Substitutions in a nanobody designed against a Taeniidae fatty acid binding protein

The target is the adipocyte-type fatty acid binding protein from Taeniidae, a member of a family that carries lipids in an internal cavity. The binding site comprises its helices, the adjoining strands and several loops, and the binder is a 120-residue nanobody (VHH). All structures and outcomes described here are computational predictions, and none has been tested experimentally.

Target sequence: MEAFLGTWKMEKSEGLEDVMERLKVDMQLRKMATSLKPDLIISDLGDGKYSMRLDSPSIKSECSFKLGEKFKEMTPDKREVSSLITLENGVMKQEQVGEDITVHIERVVEGNELKATGRVDKAVCVLTFTKVA

Starting nanobody sequence: QVQLQESGGGLVQPGGSLRLSCAASGLSIGSVTMSWYRQAPGKERELVATTGPRGGRTQYADSVKGRFTISRDNAKNTVSLQMNSLKPEDTAVYYCNLSFYVFEIALEYWGQGTQVTVSS

Structure prediction before any mutation:
Amino acid sequence: MEAFLGTWKMEKSEGLEDVMERLKVDMQLRKMATSLKPDLIISDLGDGKYSMRLDSPSIKSECSFKLGEKFKEMTPDKREVSSLITLENGVMKQEQVGEDITVHIERVVEGNELKATGRVDKAVCVLTFTKVA
Amino acid sequence: QVQLQESGGGLVQPGGSLRLSCAASGLSIGSVTMSWYRQAPGKERELVATTGPRGGRTQYADSVKGRFTISRDNAKNTVSLQMNSLKPEDTAVYYCNLSFYVFEIALEYWGQGTQVTVSS
């Protein structure tokens, strides 16, 4: 977990527009969403507990968790999901299980770069972040 | 610019009805989640009703089930909340909310609110 702690600024996205088009997201919304560059903040809360916060001018979302323990959260679009986060061979794996959709996210840190790979069914998106101090 | 404008609030007697409306501009609501929240004085804002993209996933707070109905009209770019059998505890400022989330990308917009007062 230590390598993941800090404030991460999004630099680019790959496959995000294609994923949104596949999900039938309107063109205007796709353009707005791809222009967003939220911060991802991962913090150590002590006693094996961590927080993950998504922070931008339009939204602030936060969860807390322990590795290997399922937790319930409400997604920013008001879906109730059961989430599980694990760390396996330097890969932070997240699964968000909802009523209809399961989202898989894998995060890897290399130097000052964090890559988050999101998957829903066959749709794949890669988000690249850089550490802000 | 995305804007949400609520209307239809007012003063109503217990047992009465009101219909709130939220007009969205700057963005089509077809691909987003639309919600109504409320905040009574001295209380935290609470989710009242939500309807997912293209009308899926309609949900209600337990305190309003059977009395309130959320509906959307994508052609008019509006979402409405029909409130029946109103009670004094329904008194609050009601807010329209628009939200979108894909992976780690999210958007959320709020309306300015409309006051609903249920009083004898």

Numbering is sequential along each chain and follows no antibody scheme. In the starting complex, the nanobody's CDR3 loop sets F100, V102, F103 and I105 against nonpolar target residues including L16, V19, M20, L29 and V120. Binder E104 and E108 form salt bridges with target R107 and K78, respectively. CDR1 meets the target around D26 and D77, and CDR2 reaches target E99 and D100. Each design is built from and compared with the template, meaning the best sequence up to that point.

G52L, in CDR2, is predicted to stabilize the complex. Glycine makes no lasting contact, whereas leucine rests against target R79, and binder T50 and S99 gain contacts with target K78 and D77. The added packing probably outweighs the loss of a hydrogen bond to target D26 and a salt bridge to target D100. This design becomes the template.

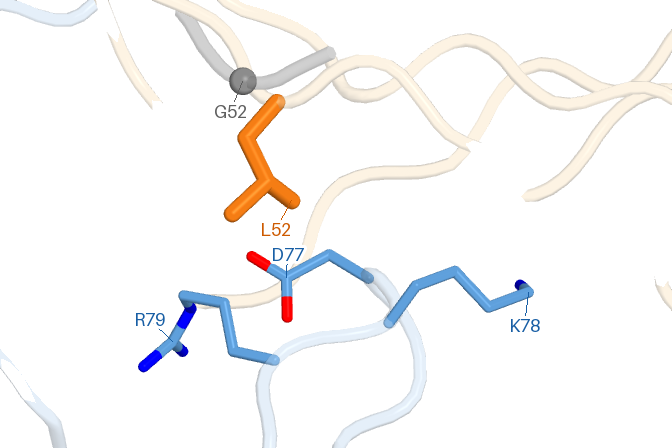
G52L beside target D77, K78 and R79, with the old side chain in gray, the new one in orange and target residues in blue. These views use one predicted model apiece and draw its polar contacts as dashes; the text goes by what most predictions agree on, which may be fewer bonds.

Y101R+E108Y, in CDR3, is inferior by the score. Arginine keeps the tyrosine's contacts with target P76 and D77 but loses T75. At position 108, the salt bridge to target K78 gives way to hydrogen bonds with that lysine and the backbone of P76. Removing an acid and adding a base near a target lysine may be unfavorable, although the two effects cannot be separated.

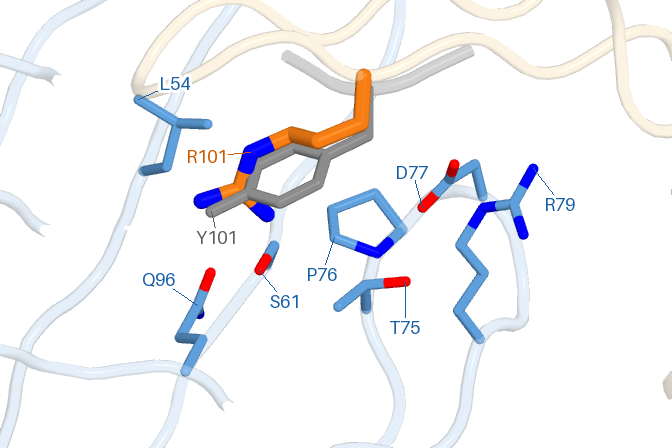
Y101R with target residues including T75, P76, D77 and R79.

R57E+S99K is expected to give a much weaker binder. Reversing the charge at CDR2 position 57 removes a salt bridge to target E99. In CDR3, S99 hydrogen bonds to the backbone of target P76, while the lysine loses that bond and lies against D77 and K78. Binder Y37 also loses its hydrogen bond to target K78. Either substitution could be responsible, since each sacrifices a polar interaction.

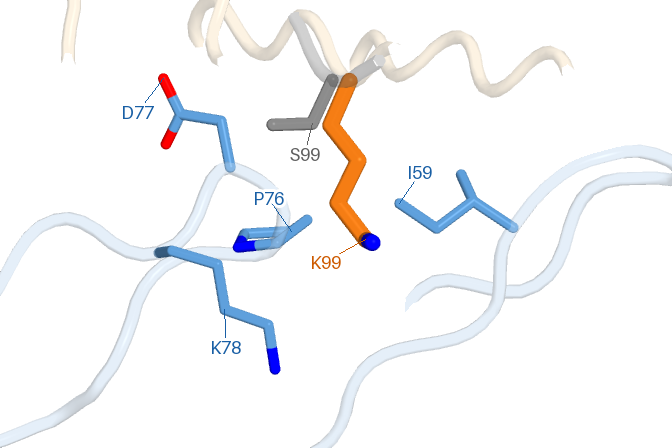
S99K with target I59, P76, D77 and K78.

R54Y, in CDR2, leaves the score essentially unchanged and is not retained. Both side chains lie against target K24 and hydrogen bond to its backbone, and tyrosine also bonds to the backbone of L23. The arginine's charge therefore seems dispensable in this template.

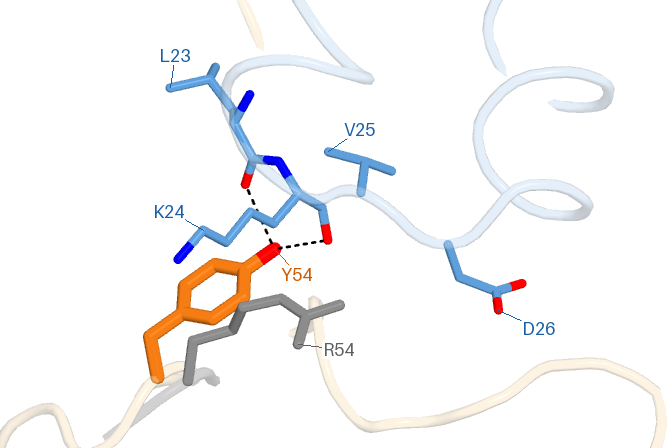
R54Y with target L23, K24, V25 and D26.

F100G+F103V is predicted to destabilize the complex. Binder F100 covers target M20, V25 and L29, whereas glycine only grazes D77. Binder F103 fills a pocket lined by target V19, V103, I105, G118, R119, V120 and C125, of which valine reaches only C125. Lost nonpolar burial is the likely cause, though the share of each CDR3 position is unknown.

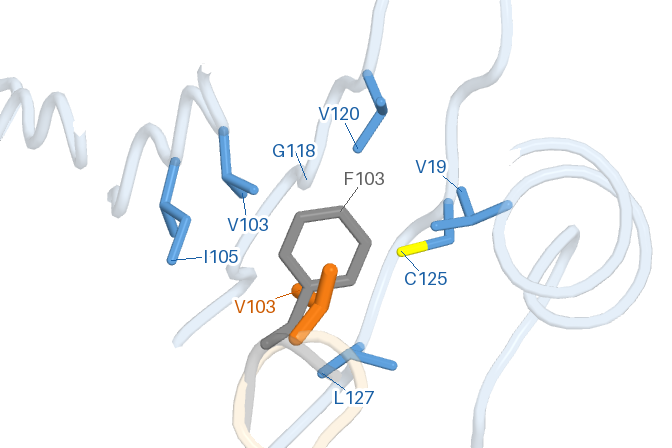
F103V with target residues including V19, V120 and C125.

T33K+R54H is far inferior by the score. In the template, CDR1 residue T33 sits against target D77 and K78 and hydrogen bonds to the D77 backbone, while binder R54 engages target K24. The substituted nanobody cannot be placed reliably, so its contacts offer no explanation. A long, positive side chain may fit poorly beside target K78, but the histidine could also contribute.

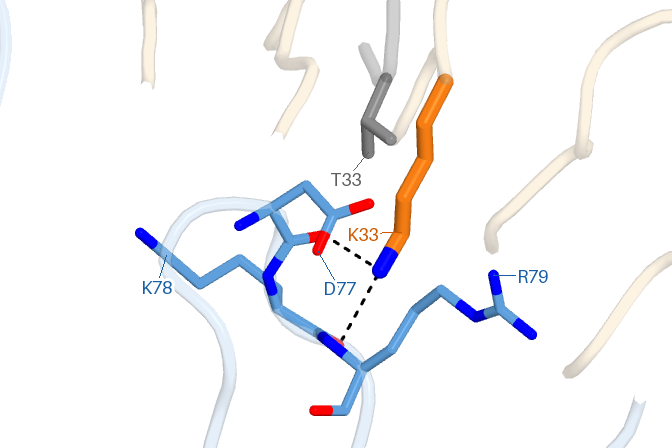
T33K with target D77, K78 and R79.

With L107K, in CDR3, predicted stability stays about the same, and the template is kept. Leucine rests on target L36, while lysine only brushes L36, S58 and I59. Binder E108 exchanges its salt bridge to target K78 for a backbone hydrogen bond to target S58. The leucine contact appears to be worth little, or to be readily compensated.

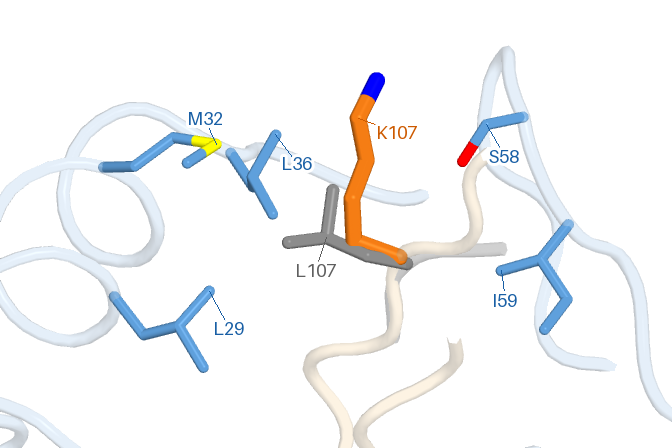
L107K with target L29, M32, L36, S58 and I59.

L107H is expected to be neither a stronger nor a weaker binder and is not carried forward. Histidine keeps the contact with target L36, adds M32 and hydrogen bonds to S58. Losses elsewhere, including the contact between binder A106 and target I59, may cancel these gains.

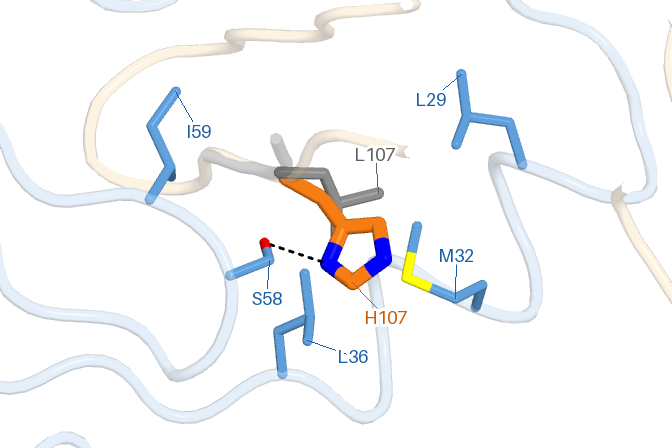
L107H with target L29, M32, L36, S58 and I59.

P53A+V102I is superior by the score and becomes the template. Neither proline nor alanine at CDR2 position 53 contacts the target consistently. In CDR3, valine touches target M20 and L23, and isoleucine here touches only M20. Elsewhere, binder L52 and Q59 gain interactions with target K78, while binder Y37 loses its hydrogen bond to it. The direct contacts do not explain the improvement, which may reflect a small adjustment of the loops and cannot be assigned to either substitution.

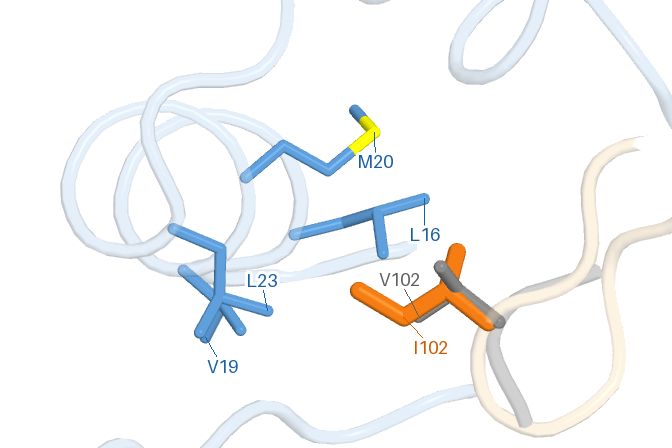
V102I with target L16, V19, M20 and L23.

L107M makes no appreciable difference to the score, so leucine stays. Methionine preserves the contacts with target M32 and L36 and extends to L29, but binder Y109 loses its contact with target M32. Packing along this helix seems to be redistributed without a net benefit.

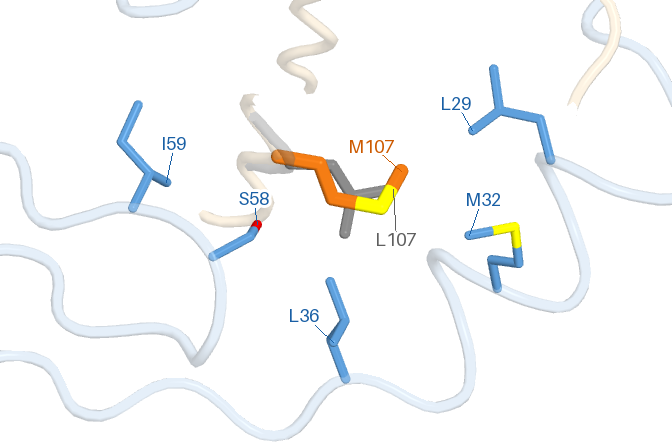
L107M with target L29, M32, L36, S58 and I59.

Y101L, in CDR3, is expected to yield a stronger binder and is adopted into the template. Leucine remains against target P76 and D77 while giving up T75. Binder Y37 recovers its hydrogen bond to target K78, and binder E104 gains a contact with target L54. A smaller, uncharged side chain may let the surrounding residues settle more favorably, even though it touches less of the target itself.

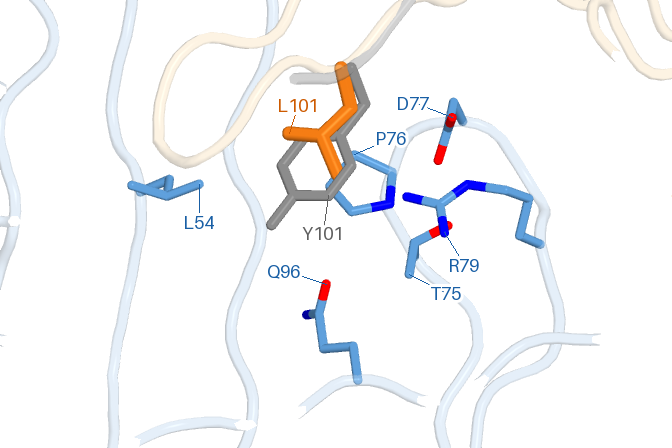
Y101L with target residues including L54, T75, P76 and D77.

G30M+I102R is predicted to destabilize the complex severely. In CDR1, glycine has no stable contact and methionine only skims target D26. Binder I102 lies against target L16 and M20 in the current template. Arginine keeps M20, loses L16, reaches L23 and forms a salt bridge with D77, but also presses against the positively charged target R79. Placing a charge between nonpolar residues and another arginine plausibly costs more than the salt bridge returns, although G30M is not tested separately.

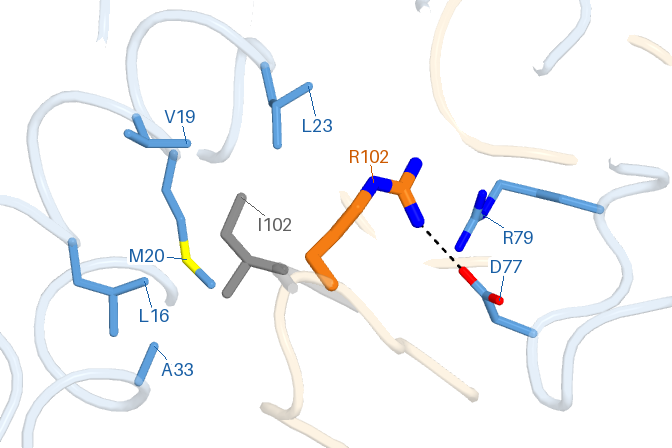
I102R with target residues including L16, M20, D77 and R79.

I102S is inferior to the template by the score. Serine still touches target M20 but no longer reaches L16. Because this substitution is made alone, it supports more directly the inference that this patch of the target helix prefers a nonpolar side chain of moderate size.

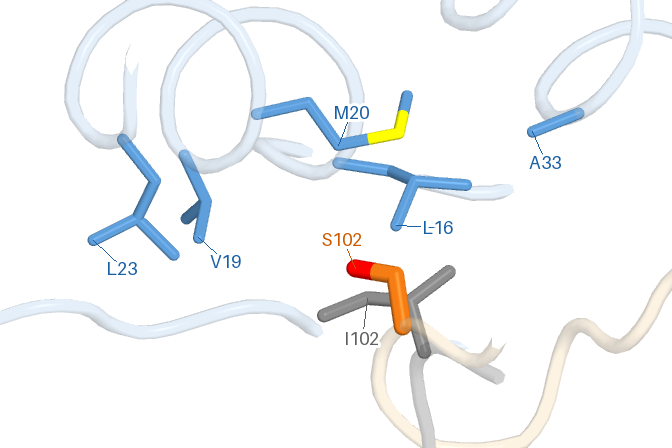
I102S with target L16, V19, M20, L23 and A33.

For S99L+L107F, both in CDR3, the expectation is a much weaker binder. Serine lies at the edge of contact with target P76, D77 and K78, whereas leucine presses on I59, D77 and K78. Phenylalanine extends position 107 from target L36 to L29, M32 and A33. Meanwhile, binder framework residues Y37 and L47 lose their packing against target K78 and M74. The added bulk may push the framework away, so new contacts at the substituted positions need not mean a better overall fit.

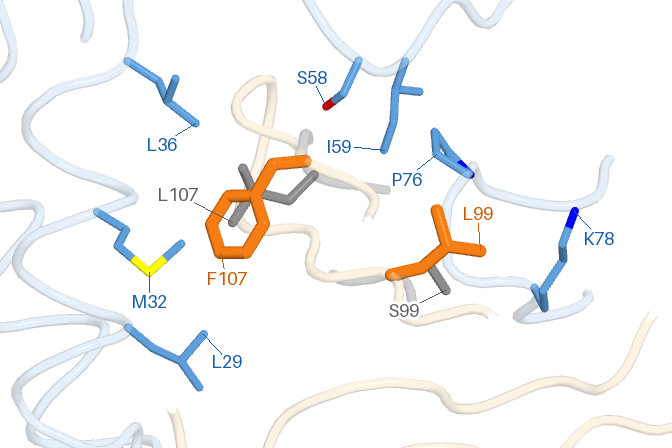
S99L+L107F with target residues including M32, L36, I59 and K78.

F103T+I105M is predicted to destabilize the complex. Threonine, like valine earlier, retains only target C125 from the phenylalanine's pocket. Methionine at binder position 105 keeps target M10, L36 and P38 and trades A33 for L16. The vacated pocket is the more plausible cause, though neither CDR3 substitution is isolated.

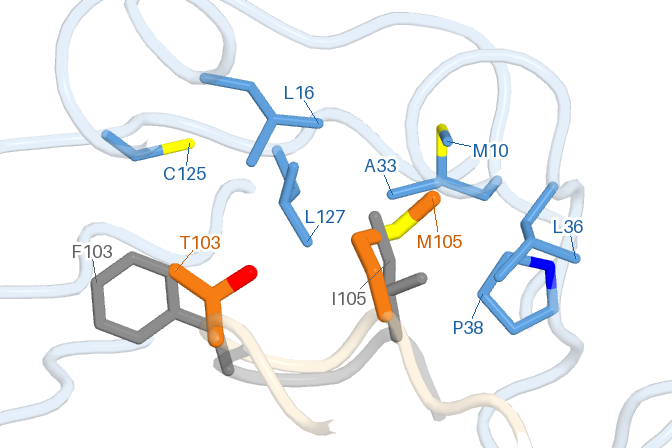
F103T+I105M with target residues including M10, L16, L36, P38 and C125.

F100H is expected to be a weaker binder than the template. Histidine maintains contact with target V25 and L29 but loses M20, and binder L27 no longer meets target L29. A smaller, more polar ring probably matches this hydrophobic surface less well than phenylalanine does.

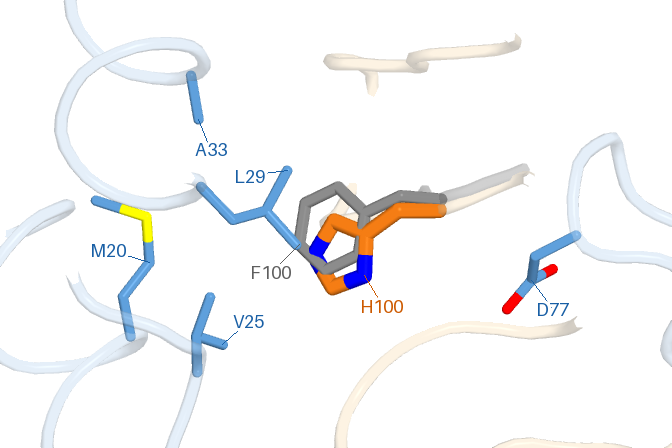
F100H with target M20, V25, L29, A33 and D77.

T50P, in CDR2, is about level with the template by the score and is not retained. Proline lies against target K78 as threonine does. Binder R57 loses its salt bridge to target D100, and binder Q59 its hydrogen bond to the target K78 backbone, which suggests that these particular interactions are not essential.

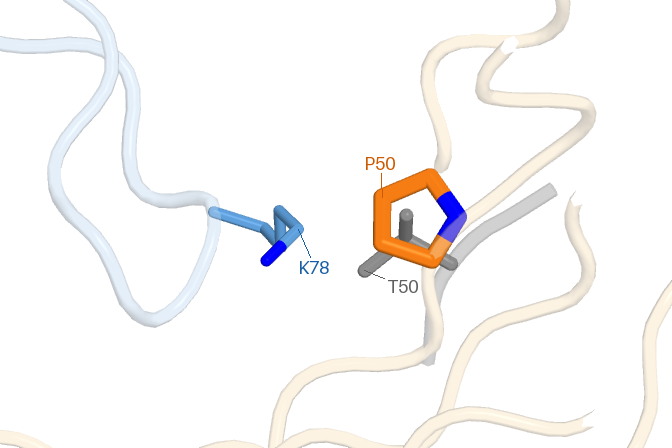
T50P with target K78.

G26R, in CDR1, has little effect on predicted stability, and the template stands. Both residues hydrogen bond to target Q28 through their own backbone, and the arginine side chain finds no partner, which probably accounts for the neutral result.

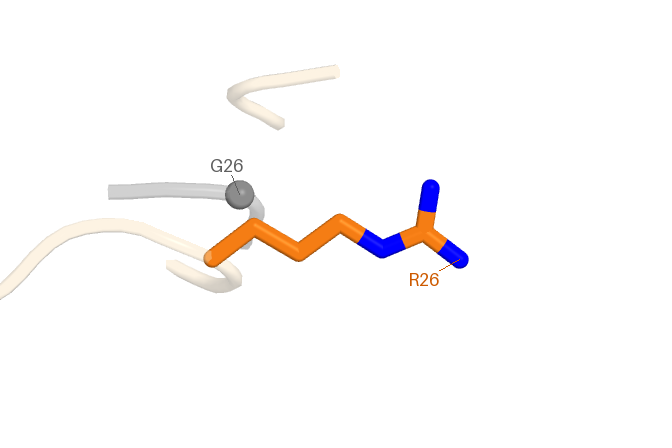
G26R, with no target residue close enough to be drawn.

The best design overall is G52L+P53A+Y101L+V102I. It is far superior to the starting nanobody by the score, and its interface is predicted with confidence.

Final nanobody sequence: QVQLQESGGGLVQPGGSLRLSCAASGLSIGSVTMSWYRQAPGKERELVATTLARGGRTQYADSVKGRFTISRDNAKNTVSLQMNSLKPEDTAVYYCNLSFLIFEIALEYWGQGTQVTVSS

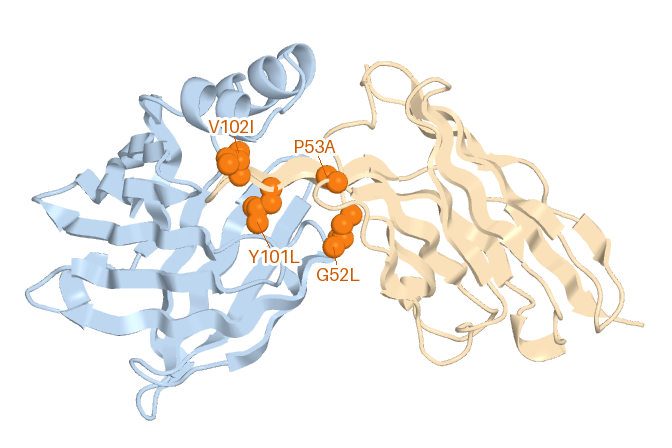
The final complex, with the target in pale blue, the binder in pale orange and the side chains that differ from the start as orange spheres.

For this target, the predictions favor a hydrophobic CDR3 whose side chains are matched in size to their sites. Binder F100 covers target M20, V25 and L29, and binder F103 fills the pocket between target V19, V120 and C125. Aliphatic residues suit the neighboring positions, with binder L101 against target P76 and D77, binder I102 against target L16 and M20, and binder I105 against target M10 and L36. Around this core, the predictions favor leucine at binder position 52, beside target K78 and R79. The best design also keeps small polar residues at positions 33 and 99, together with salt bridges from binder R57, E104 and E108 to target E99, R107 and K78, respectively, although none of these is tested alone.

Binder positions 26, 50, 54 and 107 tolerate the single substitutions tried without benefiting from them. The predictions argue against smaller or more polar residues at positions 100 and 102. On the less direct evidence of paired substitutions, they also disfavor shrinking F103, enlarging positions 33 or 99, removing the salt bridges at 57 or 108, and bringing new positive charge close to target K78 and R79.